Interface chemistry of a minibinder for a FAS1-like dehydratase domain

The target, a bacterial FAS1-like dehydratase domain-containing protein, is represented by the sequence: MTTPLDAVHERVSSTVGTREHRDLGSIRPDEAVAFARACAEADPRYLDPDRPDFAVHPLYVPSLLRGPSGADDDAYRTDGMFADEVPGTSGLDVRLMAGGQDIEFHRRPPLGERIEVDRTVARVEWKGSGDARFLLITVVKTYRASAAGALATVTERFIVR

The starting design is a three-helix minibinder of 63 residues: MSSNETPQEVVERVKKRMEKVRAEYVKLLKKHPDDEELKQEFKDAMKVFAVPLGLDISDLFKV

This is the structural model for those sequences.
Amino acid sequence: MTTPLDAVHERVSSTVGTREHRDLGSIRPDEAVAFARACAEADPRYLDPDRPDFAVHPLYVPSLLRGPSGADDDAYRTDGMFADEVPGTSGLDVRLMAGGQDIEFHRRPPLGERIEVDRTVARVEWKGSGDARFLLITVVKTYRASAAGALATVTERFIVR
Amino acid sequence: MSSNETPQEVVERVKKRMEKVRAEYVKLLKKHPDDEELKQEFKDAMKVFAVPLGLDISDLFKV
């Protein structure tokens, strides 16, 4: 009999190395400012688009997946993770938990250019033993702008129980 | 470079702000534990931080 965790392992393992592409649209100044305000940002470089040194907040790039408000509750699982956070887990009776992330910043996000993200499952690993075992899934997201190139690489780890 | 905060320094500053926001809401919810509008406000505020920082917010869905 296949357990929910065995089903996740099988589905997600079959996707390791497969690139999933998503178009995120372009960054508008008012949306970037709204994100910075929602983060209680005080630096006017992120708040005033008329400044010559105006910049998009570096954390806004990964937020493009959810928008500046973080999406409605119905986009979230009961474990607090976003519904499509890990490919292949939908509909299975498992709990997802964030296991940490690293962000490598390459370039400031430009205004007005198309932003794209590629998501890849890099690894799926069993951890622990017996009834206490769980999956550790490593996901890599690469954000790029159409002309400017690579903006950020986010390596995320998820715990599935 | 030295006159500007690095992206990693921005991340750390935003984490500290998130922790402060969380602490303020936890305090308010202890005083008003059945206030459903306040619970939703807390969840919405933390969702803003959770996605870009990759945080576990599962406890917010239990409050």
């Amino acid at each position: 009999m296949t357990t929910p965790l065995d089903a996740v392992h099988e589905r997600v393992s079959s996707t390791v190395g497969t690139r999933e592409h998503r178009d995120l649209g372009s960054i508008r100044p008012d949306e970037a400012v709204a994100f910075a305000r929602a983060c209680a940002e005080a630096d006017p470089r992120y708040l005033d688009p008329d400044r010559p040194d105006f910049a998009v907040h570096p954390l806004y790039v990964p937020s493009l997946l959810r928008g500046p408000s973080g999406a409605d509750d119905d986009a979230y699982r009961t474990d607090g993770m976003f519904a499509d956070e890990v490919p292949g887990t939908s509909g299975l009776d498992v709990r997802l938990m964030a296991g940490g992330q690293d962000i490598e910043f390459h370039r400031r996000p430009p205004l007005g250019e198309r932003i794209e993200v590629d998501r890849t499952v890099a690894r799926v690993e069993w951890k622990g033993s017996g009834d206490a075992r769980f999956l550790l899934i490593t996901v890599v997201k690469t954000y790029r702008a159409s002309a400017a190139g690579a903006l950020a690489t986010v390596t995320e780890r998820f715990i599935v129980r | 470079m030295s006159s500007n905060e690095t992206p990693q320094e921005v991340v750390e500053r935003v984490k500290k702000r998130m922790e402060k926001v969380r602490a303020e809401y936890v305090k308010l919810l202890k005083k008003h534990p059945d206030d459903e509008e306040l619970k939703q406000e807390f969840k919405d505020a933390m969702k803003v931080f959770a996605v870009p920082l990759g945080l576990d917010i599962s406890d917010l869905f239990k409050v």

The site on the target combines a nonpolar patch, including Phe35, Ala38, Cys39, Leu59 and Phe105, with loops that present backbone groups and the acidic residues Glu41, Asp43, Asp73 and Asp79. The binder meets it mainly through its first two helices. All structures and outcomes described here are computed, and none has been confirmed by experiment.

The N4S/S58A mutant has an estimated affinity close to that of the starting design, which remains the best design so far. Position 4, in the binder's N-terminal loop, makes no lasting contact either way. Position 58, in the third helix, only grazes target Asp79 and Gly80 with or without its hydroxyl.

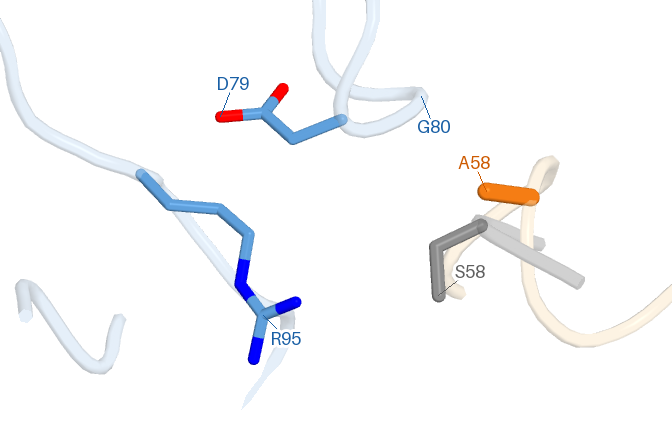
S58A beside target Asp79, Gly80 and Arg95, with the old side chain gray, the new one orange and target residues blue. Throughout, dashed lines are the polar contacts of just the one model drawn; the text follows the consensus of the predictions, so the two can differ.

Together, P7V and D44M lower predicted binding and are not kept. Binder Pro7 rests against target Phe105, while binder Asp44 lies near the like charge of target Asp73. Removing that repulsion might seem helpful, but the mutant cannot be placed reliably on the target, so the cause of the loss is unresolved.

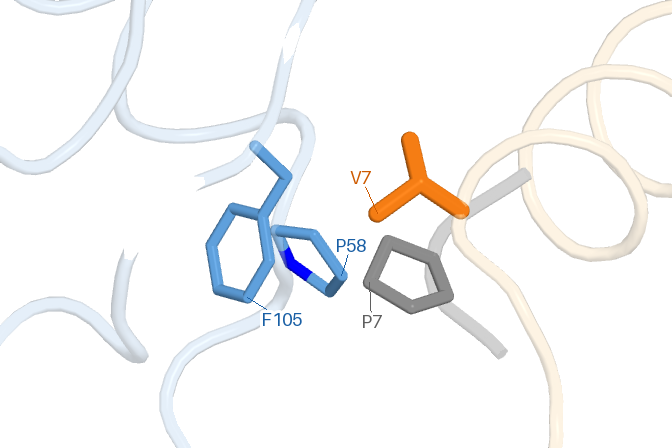
P7V with target Pro58 and Phe105.

Modelling suggests that P52Q with S58Q loosens binding, and no dependable complex emerges. Pro52 of the second helix ordinarily lies against target Phe35 and Leu59. Since binder position 58 is peripheral, a long polar glutamine in this nonpolar patch is the likelier problem.

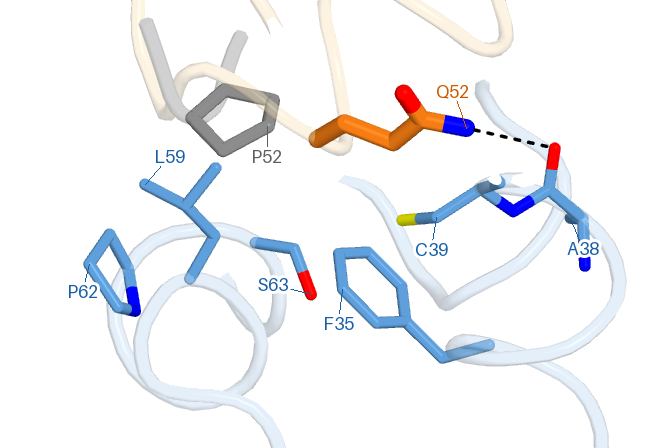
P52Q among target Phe35, Leu59, Pro62 and Ser63.

The predicted affinity of the R13Y/L53Q mutant falls sharply, and its placement is uncertain. Binder Arg13 forms a salt bridge with target Glu41, and binder Leu53 contacts target Leu59. The pair thus removes both a complementary charge and a hydrophobic side chain, and either could matter.

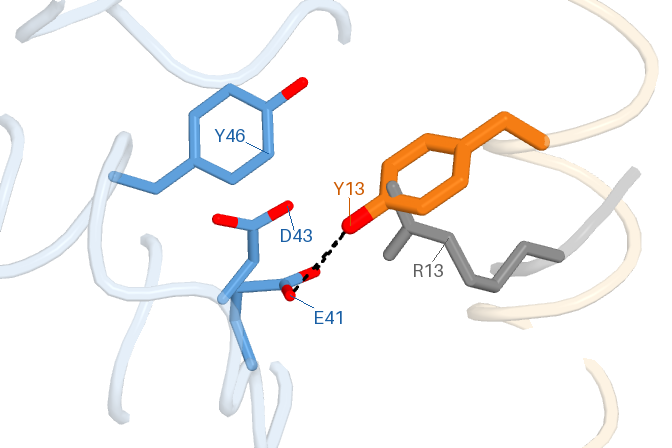
R13Y near target Glu41, Asp43 and Tyr46.

When Q8K and K62R are introduced, computed binding is essentially unchanged, and neither is kept. Binder Gln8 only brushes target Ile103, lysine finds no regular partner there, and position 62 has none before or after. Little appears to be at stake at either position.

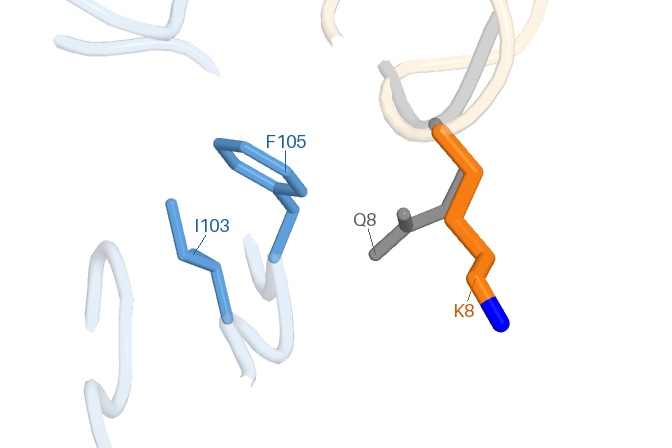
Q8K near target Ile103 and Phe105.

The E5P/R17M mutant is estimated to bind about as well as the starting design, which is retained. Binder Pro5 removes a negative charge near target Asp43. Met17, in the first helix, still leans on target Ala40 but lacks arginine's hydrogen bond to its backbone. These effects may be small or may cancel.

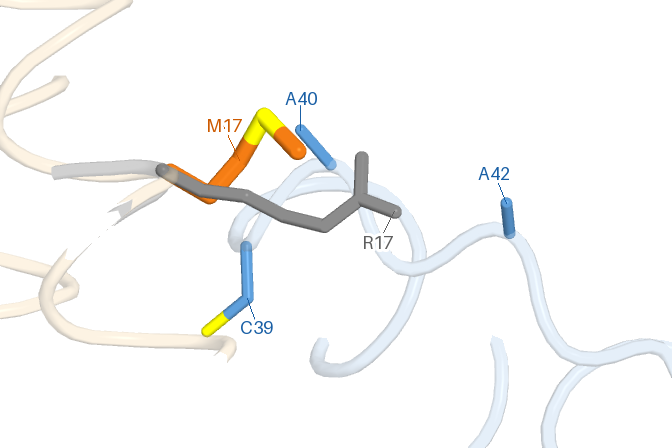
R17M beside target Cys39, Ala40 and Ala42.

Combining R13H and V51D makes predicted binding much weaker, with no trustworthy bound arrangement. Histidine, being mostly neutral, is a poor substitute in the salt bridge to target Glu41. Binder Val51 lies against target Arg66, and although aspartate offers an opposite charge, the cost of burying it may outweigh any attraction.

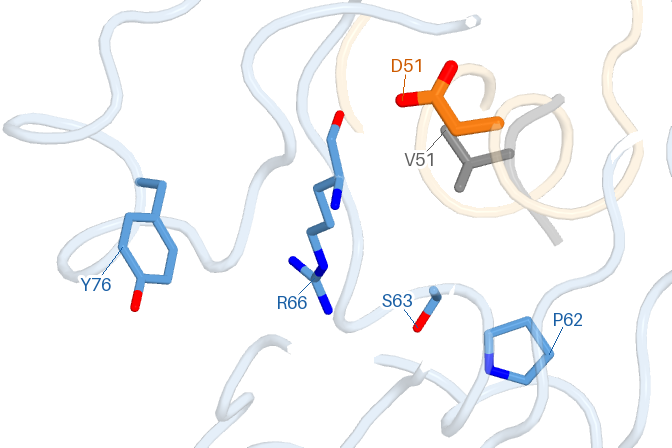
V51D with target Pro62, Ser63, Arg66 and Tyr76.

Modelling indicates that V48W with P52Y weakens binding and leaves the binder's position unsettled. Binder Val48 and Pro52 both fit against target Phe35, with Val48 also meeting target Ala38 and Ser69. Two large aromatic side chains probably exceed the available room, despite being hydrophobic.

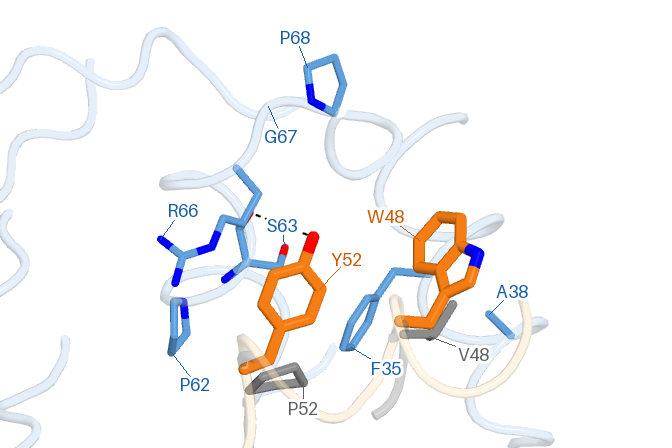
P52Y and V48W near target Phe35, Ala38, Pro62 and Arg66.

For the R13V/F49L mutant, expected affinity drops steeply, and no reliable complex is obtained. Valine cannot pair with target Glu41, and leucine may not reproduce the fit of binder Phe49 against target Cys39. Each replacement of Arg13 accompanies a large loss, though always alongside another mutation.

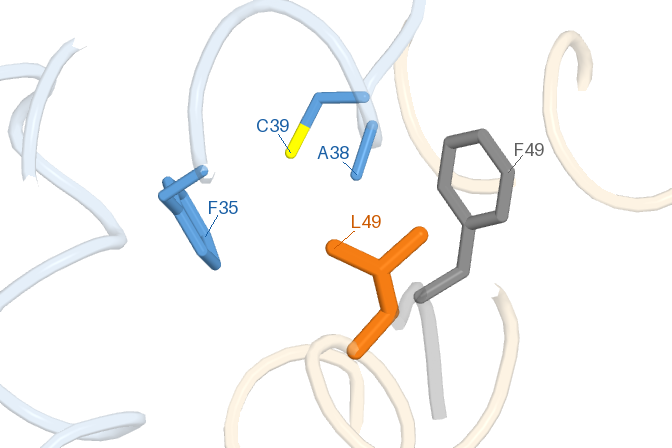
F49L facing target Phe35, Ala38 and Cys39.

When R17N and D56N enter the starting design, predicted binding improves greatly, making this the best design so far. Binder Asn17 hydrogen bonds to the backbone of target Cys39 and Ala40, whereas arginine bonds only to Ala40. At loop position 56, aspartate merely skims target Met97 and Ala98, but asparagine bonds to the backbone of target Asp79 and settles against Gly80 and Met81. Short neutral amides seem to suit these backbone groups, although their separate contributions are unknown.

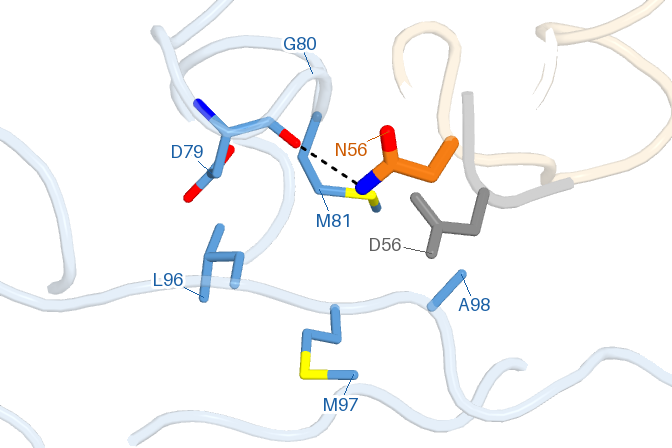
D56N with target Asp79, Gly80, Met81, Met97 and Ala98.

The Q8R/N17M mutant has a far lower estimated affinity than the best design so far. Binder Arg8 finds no stable partner, and Met17 touches target Ala40 without asparagine's hydrogen bonds. Methionine, tolerated earlier in place of arginine, plausibly costs more when it displaces asparagine.

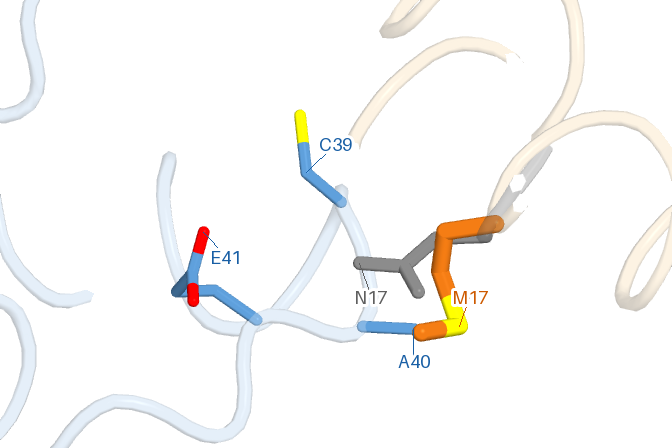
N17M beside target Cys39, Ala40 and Glu41.

Together, L28K and P52A strengthen predicted binding, and both are carried forward. Binder position 28 lies outside the interface. Ala52 keeps proline's contact with target Phe35 while touching less of the surrounding surface, and the backbone of binder Val51 gains a hydrogen bond to target Arg66. Alanine may let the helix seat better, though an indirect effect of Lys28 is also possible.

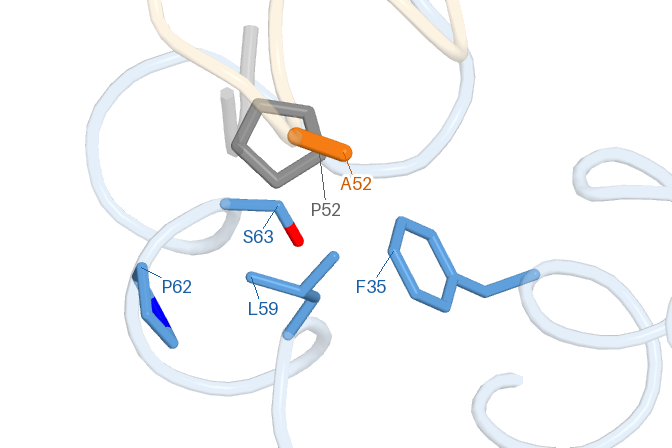
P52A among target Phe35, Leu59, Pro62 and Ser63.

The modelled complex suggests that K16E with F61L tightens binding further, and this mutant becomes the best design so far. Neither position, in the binder's first and third helices respectively, has a persistent target contact before or after. The contacts therefore do not explain the gain.

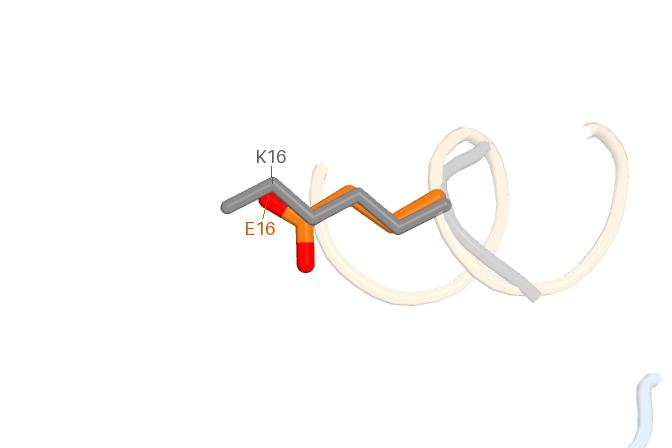
K16E, with no target residue near enough to be drawn.

The computed affinity of the N17D/F49I mutant decreases greatly. Binder Asp17 scarcely reaches target Cys39 and Ala40, and Ile49 loses phenylalanine's contact with that cysteine. Aspartate resembles asparagine in shape but cannot donate a side-chain hydrogen bond, which may account for part of the loss.

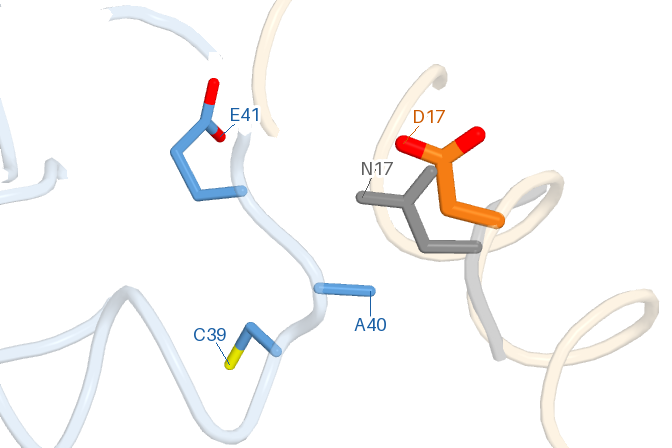
N17D beside target Cys39, Ala40 and Glu41.

When V48I and V51Q are introduced, predicted binding is weakened. Binder Ile48 retains target Phe35 and Ala38 as neighbours and adds Ser69. Binder Gln51 stays against target Arg66 and hydrogen bonds to Tyr76, but gives up valine's fit against target Pro68 and Gly70. The added contacts apparently do not compensate.

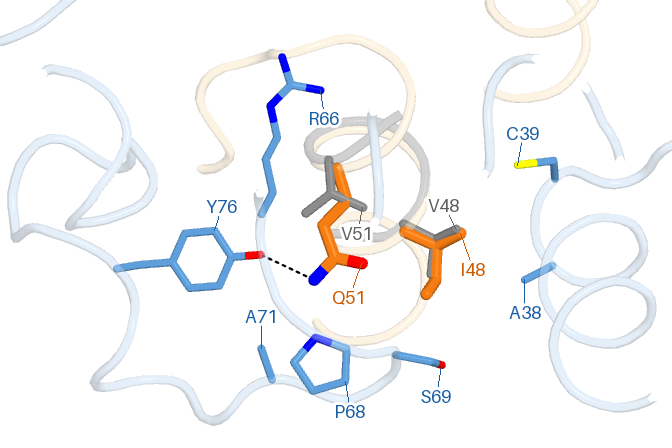
V51Q and V48I near target Ala38, Arg66, Pro68, Ser69 and Tyr76.

The affinity of the N17Y/F49Q mutant is estimated to be far below that of the best design so far. Binder Tyr17 rests on target Ala40 without the backbone hydrogen bonds, and Gln49 loses touch with target Cys39. Binder Lys43 and Lys47 also stop pressing against target Asp73, suggesting a shift of the second helix.

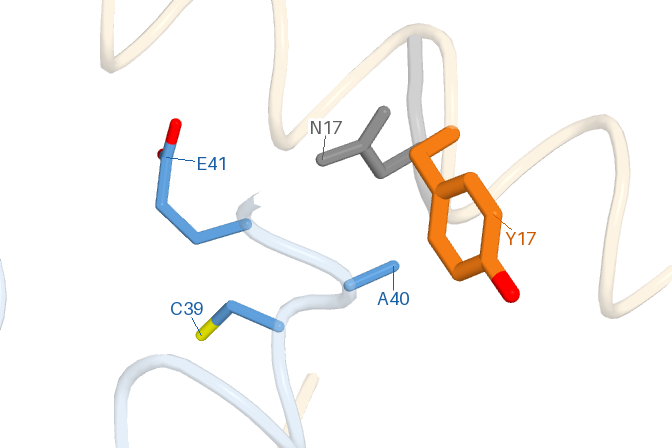
N17Y beside target Cys39, Ala40 and Glu41.

Pairing F49E with G54P reduces expected binding. Pro54, in a binder loop, gains close contact with target Gln101, Glu156 and Phe158, but Glu49 no longer engages target Cys39, and binder Val11 parts from target Phe105. The lost nonpolar contacts seem to outweigh the new ones.

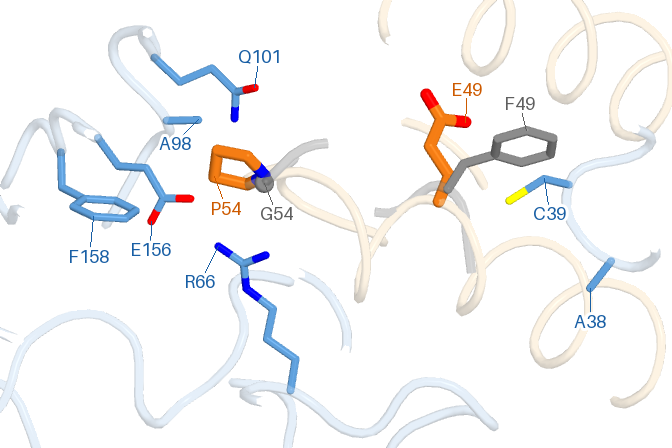
G54P and F49E with target Cys39, Gln101, Glu156 and Phe158.

In the modelled complex, N17V with V51Q loosens binding. Binder Val17 has no side-chain group that can hydrogen bond and hardly meets target Cys39 and Ala40. Gln51 again keeps target Arg66 but loses Pro68 and Gly70, consistent with a preference for compact valine beside this target loop.

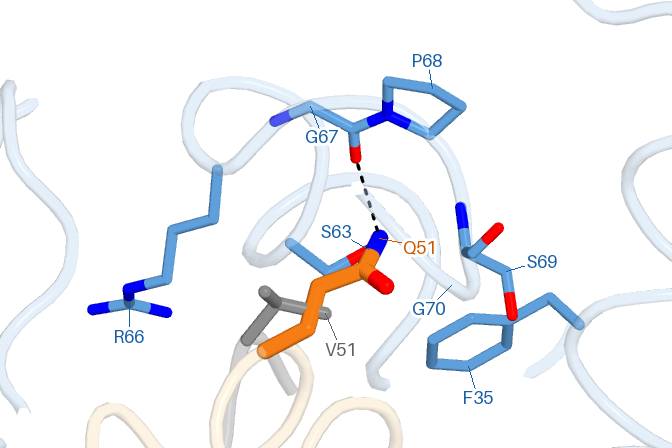
V51Q near target Ser63, Arg66, Pro68 and Gly70.

The predicted affinity of the K43N/N56H mutant decreases. Binder Asn43 forfeits lysine's salt bridge with target Asp73, whereas His56 preserves asparagine's contacts and adds a hydrogen bond to the backbone of target Leu96. The missing charge pair is the more obvious explanation, though the fit of binder Val51 and Ala52 also changes.

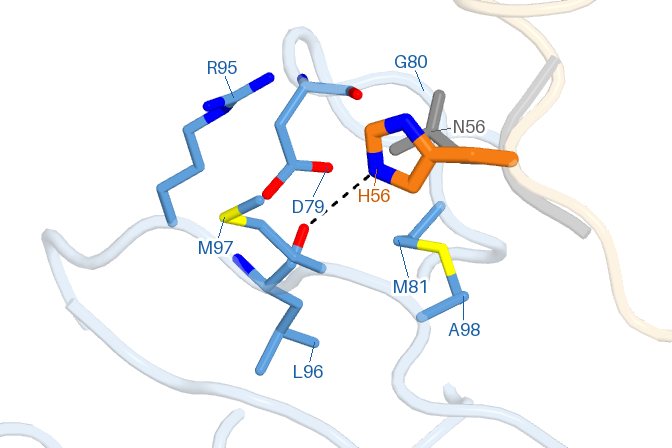
N56H with target Asp79, Gly80, Met81 and Leu96.

The best design overall carries K16E, R17N, L28K, P52A, D56N and F61L. Its interface is modelled with confidence, and it is predicted to bind far better than the starting design.

Its sequence is: MSSNETPQEVVERVKENMEKVRAEYVKKLKKHPDDEELKQEFKDAMKVFAVALGLNISDLLKV

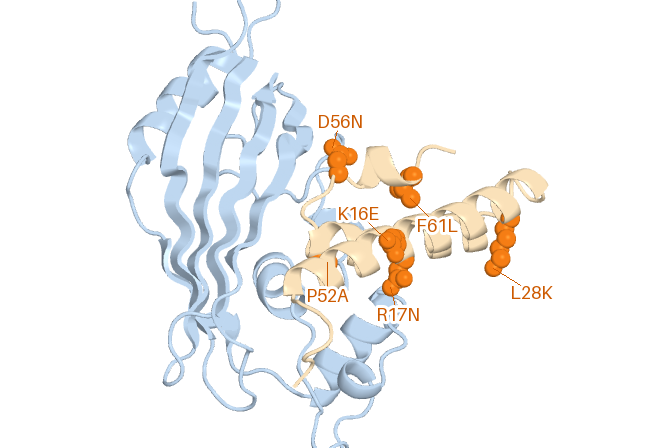
The whole final complex, with the target pale blue, the binder pale orange and side chains that differ from the start as orange spheres.

The predictions favor a closely fitted nonpolar centre. Binder Pro7, Val11 and Val14 cover target Phe105 and Leu59, while the second helix supplies valines at 48 and 51, a small alanine at 52, and an aromatic ring at 49 against target Cys39. Around this centre they favor short neutral amides at binder positions 17 and 56, which hydrogen bond to the target backbone, and positive side chains at 13, 43 and 47, which pair with target Glu41 and Asp73.

They disfavor bulky aromatics at binder positions 48 and 52, polar or charged side chains at 51 to 53, and the tested replacements of Arg13, Asn17, Lys43 and Phe49. Because the mutations come in pairs, these preferences remain inferences, but new contacts elsewhere repeatedly fail to make up for disturbing these positions.